# Designing a nanobody against a 4Fe-4S ferredoxin-type domain-containing protein

The surface this nanobody covers on its target, a 4Fe-4S ferredoxin-type domain-containing protein, combines partly hydrophobic helices with loops bearing aromatic and charged side chains. All structures and binding outcomes here are computed, not measured in a laboratory.

Target sequence: MKYPVINEEWCKGCGICVAVCPKQVLRVSPTKINKRGLNVAEAQAPEKCIGCRLCETVCPDFAITIVEG

Starting nanobody: QVQLVESGGGLVQPGGSLRLSCVASGFNSKLITETYTGWFRQAPGKEREGLSRIDNDDDDTTSYSDSVKGRFTISRDNAKNTVYLQMNSLKPEDTAVYYCARKVRLRGGHFLFLYWGQGTQVTVSS

The predicted pose of the binder on its target:
């Protein structure tokens, strides 16, 4: 099963990964804040991931990696 | 031909320093509106690990993994189209092939295009 893993400290919360995901796997967390004070992306429904890697490619922060679980 | 070339690797004693360079060539600067660069490494039998990144030219915001924070510094020289990784206080655990990666956004485009260098070996050994 493939799913996204987010490096929370690198993420700036821009939401591009959320917008490109065809399966609504990701969201910008309303509660999870990194050390820079920014709301970060998180996998709200990792089980819906199809492994397309669009989120990985579009992330300007290098903050998202698709892993095999 | 578009390429990224890492250099500056080698054999160094524990506690030593190395400066890696990632030189980009063949990119058409008139077509590129944003550039993001990251450093990664991969030791034998391990997954590739993100070490540092530097944001688009105007921001110079940087991030570091906990394993290298305080020891490694990323920097950029836009005139030379080069991104550096200064590595201090090197440990045997830092032994790996080091890669740079560049993501670029083209004028009028929504997506980033990802390029990888070929890697440079760093060995930290007594």
């Amino acid at each position: 099963m493939k799913y996204p893993v987010i490096n929370e400290e690198w993420c700036k919360g821009c939401g591009i990964c959320v917008a490109v995901c065809p399966k609504q796997v990701l969201r910008v967390s309303p509660t999870k804040i990194n050390k820079r004070g920014l709301n970060v992306a998180e996998a709200q429904a990792p089980e819906k991931c199809i492994g397309c890697r669009l989120c990985e490619t579009v992330c300007p922060d290098f903050a998202i990696t698709i892993v095999e679980g | 031909q578009v390429q990224l070339v890492e250099s500056g690797g080698g054999l160094v004693q524990p506690g030593g320093s190395l400066r890696l360079s990632c030189v980009a060539s063949g990119f058409n600067s008139k077509l590129i509106t944003e550039t993001y660069t990251g450093w990664f490494r991969q030791a034998p039998g391990k997954e590739r690990e993100g070490l540092s990144r530097i944001d688009n030219d105007d921001d110079d915001t940087t991030s570091y993994s906990d394993s290298v924070k305080g020891r490694f510094t990323i920097s950029r020289d836009n005139a030379k189209n080069t991104v550096y990784l200064q590595m201090n206080s090197l440990k045997p655990e830092d032994t790996a092939v080091y890669y740079c990666a560049r993501k670029v956004r083209l004028r009028g485009g929504h997506f980033l295009f990802l390029y990888w260098g070929q890697g440079t070996q760093v060995t930290v050994s007594s």

Numbering runs sequentially along each chain rather than following an antibody scheme, and residues belong to the nanobody unless marked as the target's. Each round is compared with the parent sequence, the best design so far.

1. T37 and G38 in CDR1 graze target F62, while F111 in CDR3 rests on target V58. What does T37Q/G38D/F111Y do? Prediction: The variant ranks lower. It has no reliable modelled placement, but aspartate may be unwelcome beside the target's nonpolar ring.

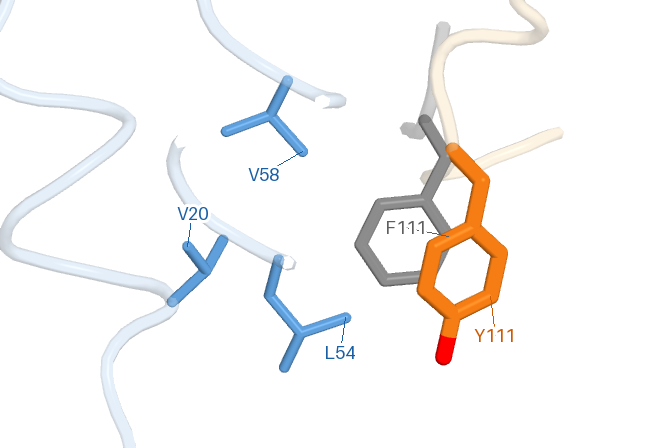
F111Y is overlaid on the parent's pose near target V20, L54 and V58, with the old side chain gray, the new one orange and target residues blue. These views use one predicted model apiece and draw its polar contacts as dashes; the discussion ignores those that don't recur across predictions.

2. Y36 in CDR1 lies against target P60, and T37 skims target F62. How does Y36H/T37N fare? Prediction: The pair is predicted to be harmful. The new contacts are uncertain, and neither replacement can be blamed alone.

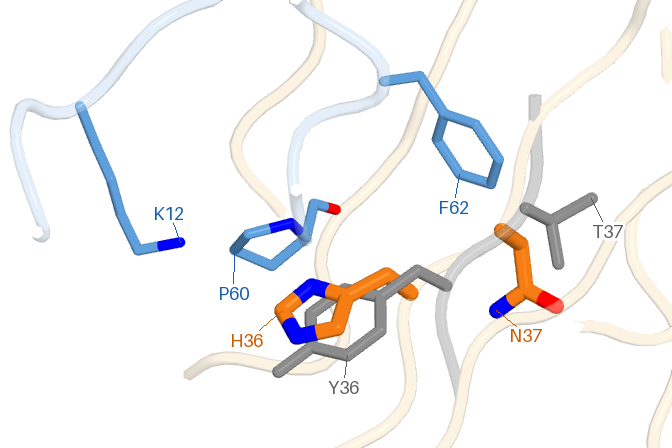
Y36H/T37N is shown with target K12, P60 and F62.

3. What about Y36W/T61E, which enlarges the ring on target P60 and adds an acid where CDR2 brushes target R36? Prediction: Predicted affinity decreases. Tryptophan might crowd the proline, though no dependable structure shows this.

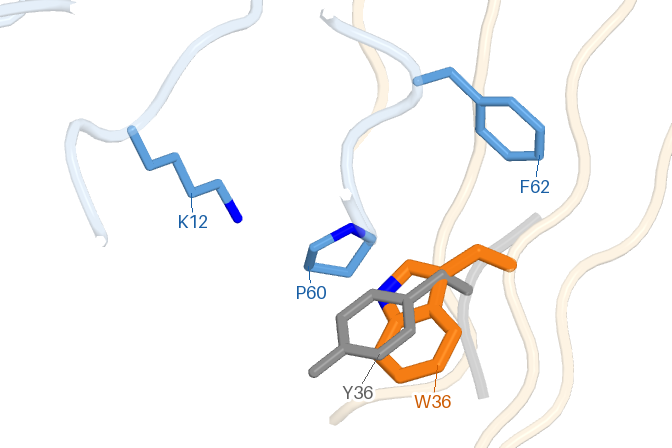
Y36W appears beside target K12, P60 and F62.

4. Y36 contacts target P60, A101 meets target F62, and L112 covers target V58 and P60. What follows from Y36F/A101L/L112M? Prediction: This design is predicted to bind worse. Its geometry is unresolved, but leucine may need more room than alanine's site offers.

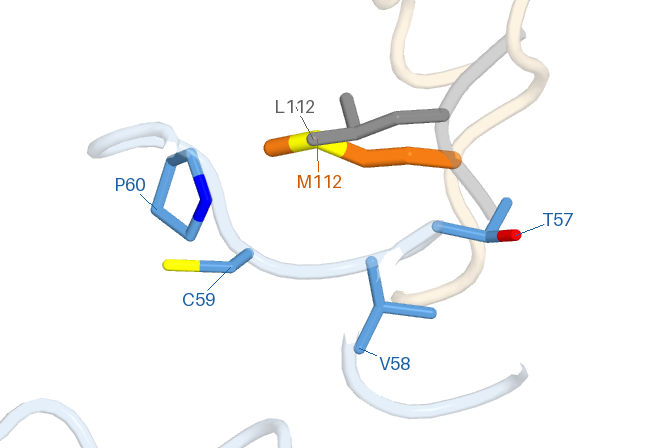
L112M is drawn with target T57, V58, C59 and P60.

5. T37 and A101 sit by target F62, and F111 by target V58. How does T37N/A101R/F111D compare? Prediction: It is predicted to destabilize the complex. No clear binding mode emerges, plausibly because burying charges against nonpolar side chains is costly.

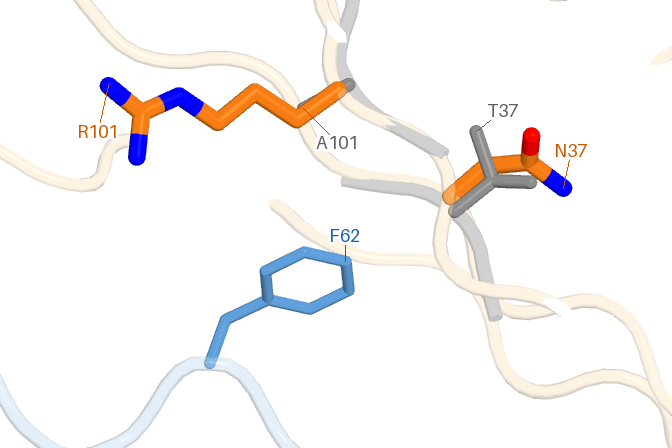
A101R and T37N are shown near target F62.

6. Y36V/T37I/L112I puts branched aliphatic residues at positions touching target P60, F62 and V58. What happens? Prediction: The design ranks lower. The model cannot place it reliably, though valine may cover the proline less well than a ring does.

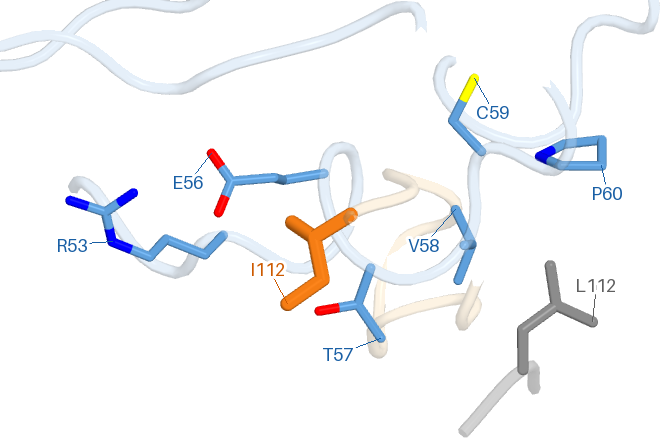
L112I is overlaid on the parent's pose near target E56, T57, V58 and P60.

7. Y36H/T37N/D58E changes the neighbors of target P60 and F62 along with D58, which lacks a steady partner. Where does it rank? Prediction: It ranks lower than the parent sequence. Its placement is uncertain, and the longer acid does not rescue the pair from round 2.

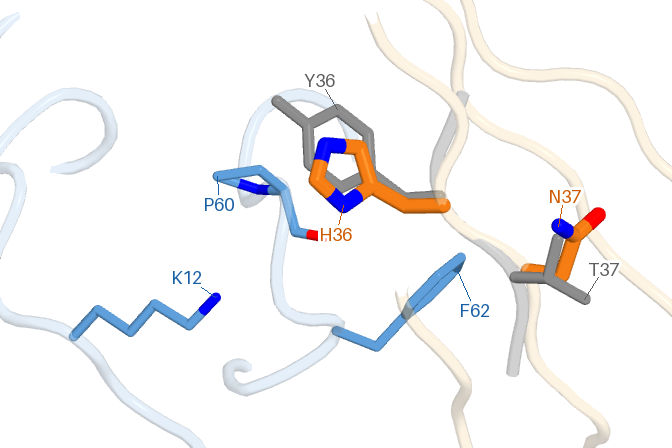
Y36H and T37N appear with target K12, P60 and F62.

8. Y36 leans on target P60, and D55 lies near the similarly charged target D61. What is the effect of Y36A/D55E? Prediction: Predicted affinity falls. No trustworthy pose results, but alanine presumably sacrifices packing while glutamate preserves the repulsion.

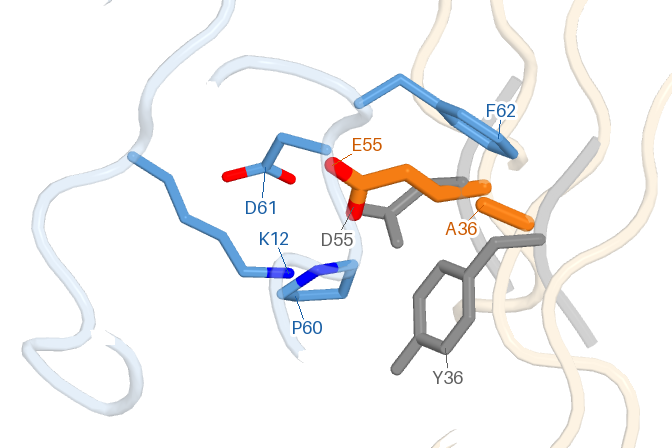
Y36A/D55E is overlaid on the parent's pose beside target K12, P60, D61 and F62.

9. S29I/Y36H/F113Q alters the ring on target P60 and two positions without lasting target contacts. How does it do? Prediction: It is predicted to bind better and becomes the parent sequence. H36 still rests on target P60 and adds a hydrogen bond to its backbone, while I29 and Q113 find no steady partners. R53 now lies near the likewise positive target K12. The new bond may help, but Y36H also appears in two losing variants, so the accompanying replacements seem to matter.

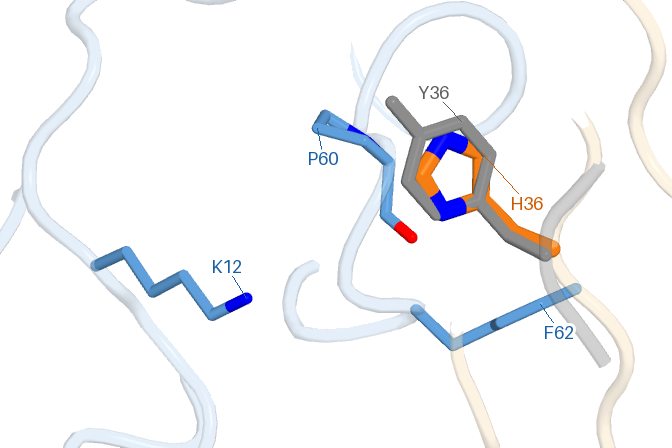
Y36H is shown with target K12, P60 and F62.

10. In this parent, T37 lightly touches target F62, T61 target K12, and F111 target V20 and V58. What does T37N/T61D/F111Y bring? Prediction: Predicted affinity increases greatly, and all three replacements carry forward. D61 forms salt bridges with target K12 and R36, Y111 settles against target I16, V20 and V58, and N37 still only grazes target F62. Charge pairing and broader helix coverage probably outweigh R53 approaching target R36 and losing a hydrogen bond to the backbone of target D61. No single replacement can take the credit.

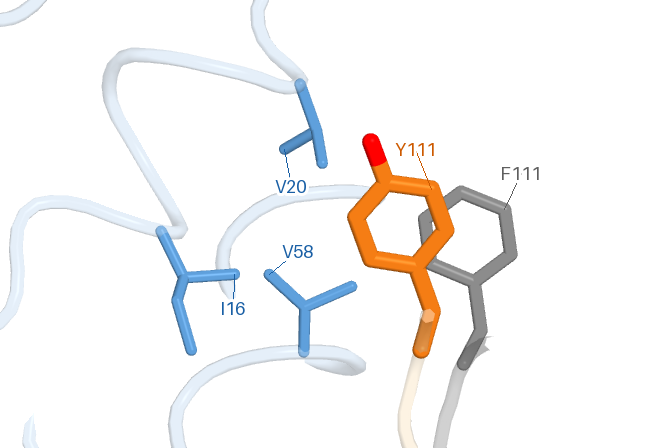
F111Y is drawn with target I16, V20 and V58.

11. R53 contacts target W10 and pairs with target D61, despite nearby positive charges. K103 hydrogen-bonds to the backbone of target E56, T57 and C59 and lies against target T57 and F62. What comes of R53W/K103W? Prediction: The variant ranks far lower. Its pose is unreliable, and tryptophans likely cannot reproduce the salt bridge or lysine's cluster of hydrogen bonds.

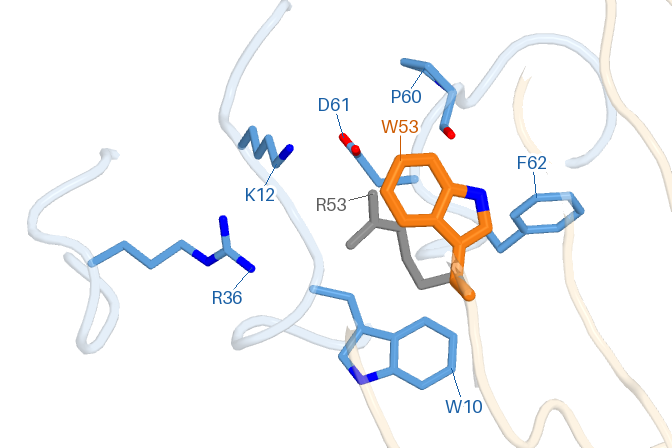
R53W is overlaid on the parent's pose near target W10, K12, R36 and D61.

12. How does R53S/Y111D fare, replacing the arginine on target W10 and D61 and the tyrosine on target I16, V20 and V58? Prediction: It is predicted to be very harmful. The contacts cannot be read with confidence, but serine is probably too short to reach arginine's partners, and aspartate suits a hydrophobic patch poorly.

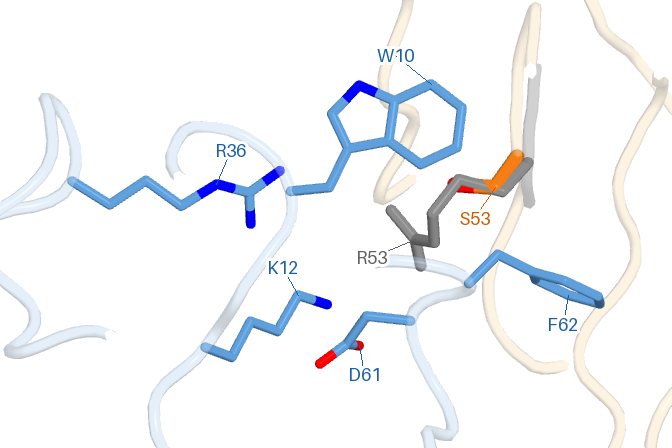
R53S appears with target W10, K12, R36, D61 and F62.

13. N37 skims target F62, D61 pairs with target K12 and R36, and Y111 covers the helical patch. What about N37H/D61E/Y111F? Prediction: This variant is predicted to bind worse. H37 stays peripheral and E61 keeps both salt bridges, but F111 misses target I16. The Y64 backbone also loses a hydrogen bond to target W10, while R53 regains its bond to the backbone of target D61. The lost contacts may explain the decline.

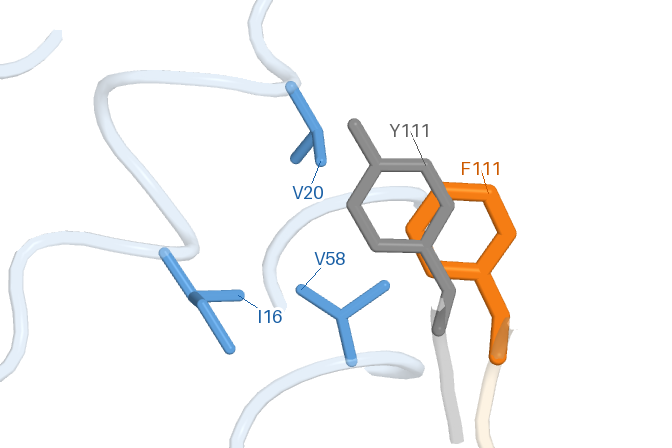
Y111F is shown beside target I16, V20 and V58.

14. D61W/K103I/L114H changes the acid at target K12 and R36, the lysine that grips the target backbone, and a leucine brushing target T57. What results? Prediction: Predicted affinity decreases sharply. No convincing arrangement emerges, and losing both salt bridges and lysine's hydrogen bonds is a likely cause.

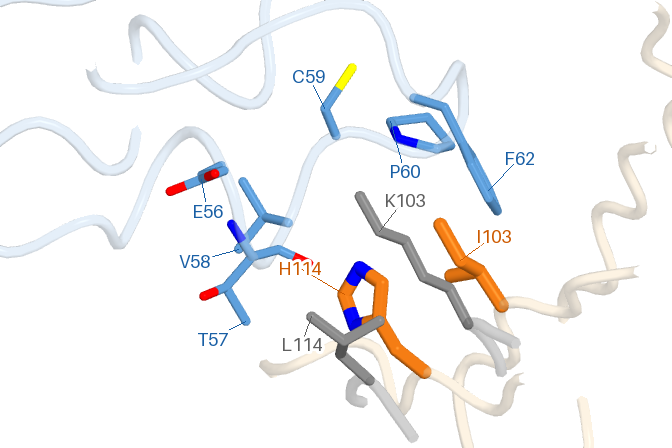
K103I/L114H is drawn with target E56, T57, C59 and F62.

15. Neither D58 in CDR2 nor L106 in CDR3 touches the target consistently. What does D58E/L106Y do? Prediction: The pair is predicted to be helpful and joins the parent sequence. Neither new residue gains a steady partner, so the contacts do not explain the gain.

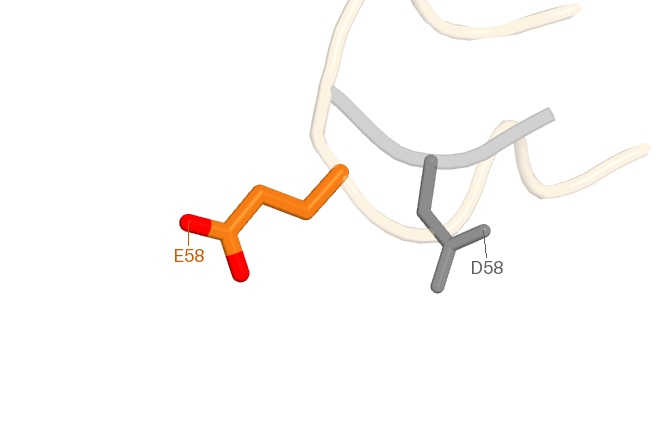
D58E is shown with no target residue close enough to draw.

16. E34 grazes target P60, and K103 bonds to the backbone of target E56, T57 and C59. How does E34D/K103T compare? Prediction: It is predicted to destabilize the complex severely. The geometry is uncertain, but threonine probably cannot reach the carbonyls that lysine engages.

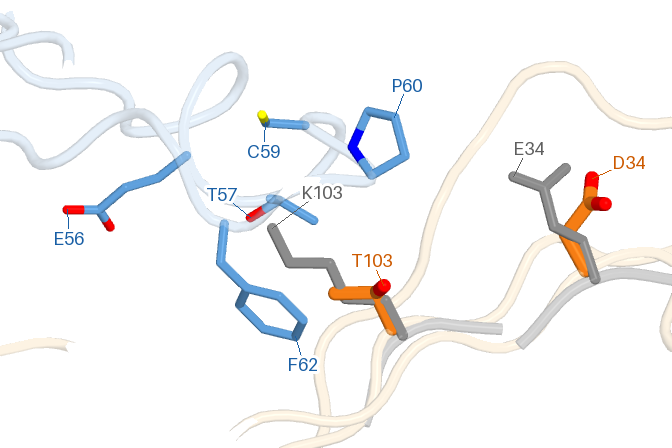
K103T/E34D is overlaid on the parent's pose near target E56, T57, C59, P60 and F62.

The best design comes from round 15 and carries S29I/Y36H/T37N/D58E/T61D/L106Y/F111Y/F113Q. It ranks far higher than the start, with a confidently predicted interface.

Final nanobody: QVQLVESGGGLVQPGGSLRLSCVASGFNIKLITETHNGWFRQAPGKEREGLSRIDNDEDDDTSYSDSVKGRFTISRDNAKNTVYLQMNSLKPEDTAVYYCARKVRYRGGHYLQLYWGQGTQVTVSS

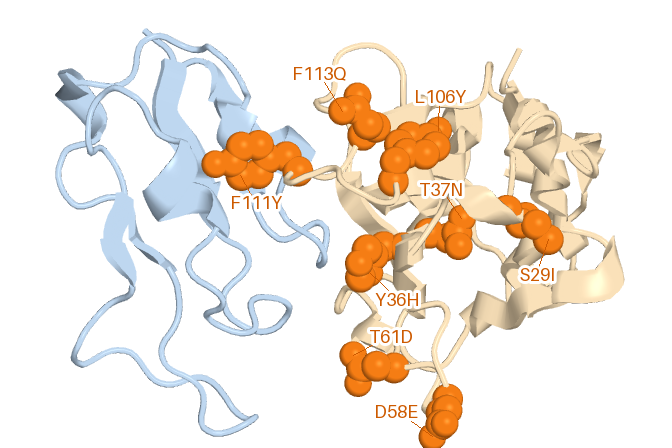
The final complex shows the target in pale blue, the nanobody in pale orange and the changed side chains as orange spheres.

Against the target's loops, the predictions favor an acid at nanobody position 61 for target K12 and R36, supported by D55 at target K12, and a histidine at 36 that both covers and hydrogen-bonds target P60. R53, S63 and the Y64 backbone engage target W10, while F40 and the small A101 meet target F62. Toward the helices, they favor tyrosine at 111 across target I16, V20 and V58, leucine at 112 on target V58 and P60, and a long lysine at 103 to reach the target backbone.

The predictions argue against charges facing the nonpolar patches and against replacing R53 or K103, although each of these changes is tried only alongside others.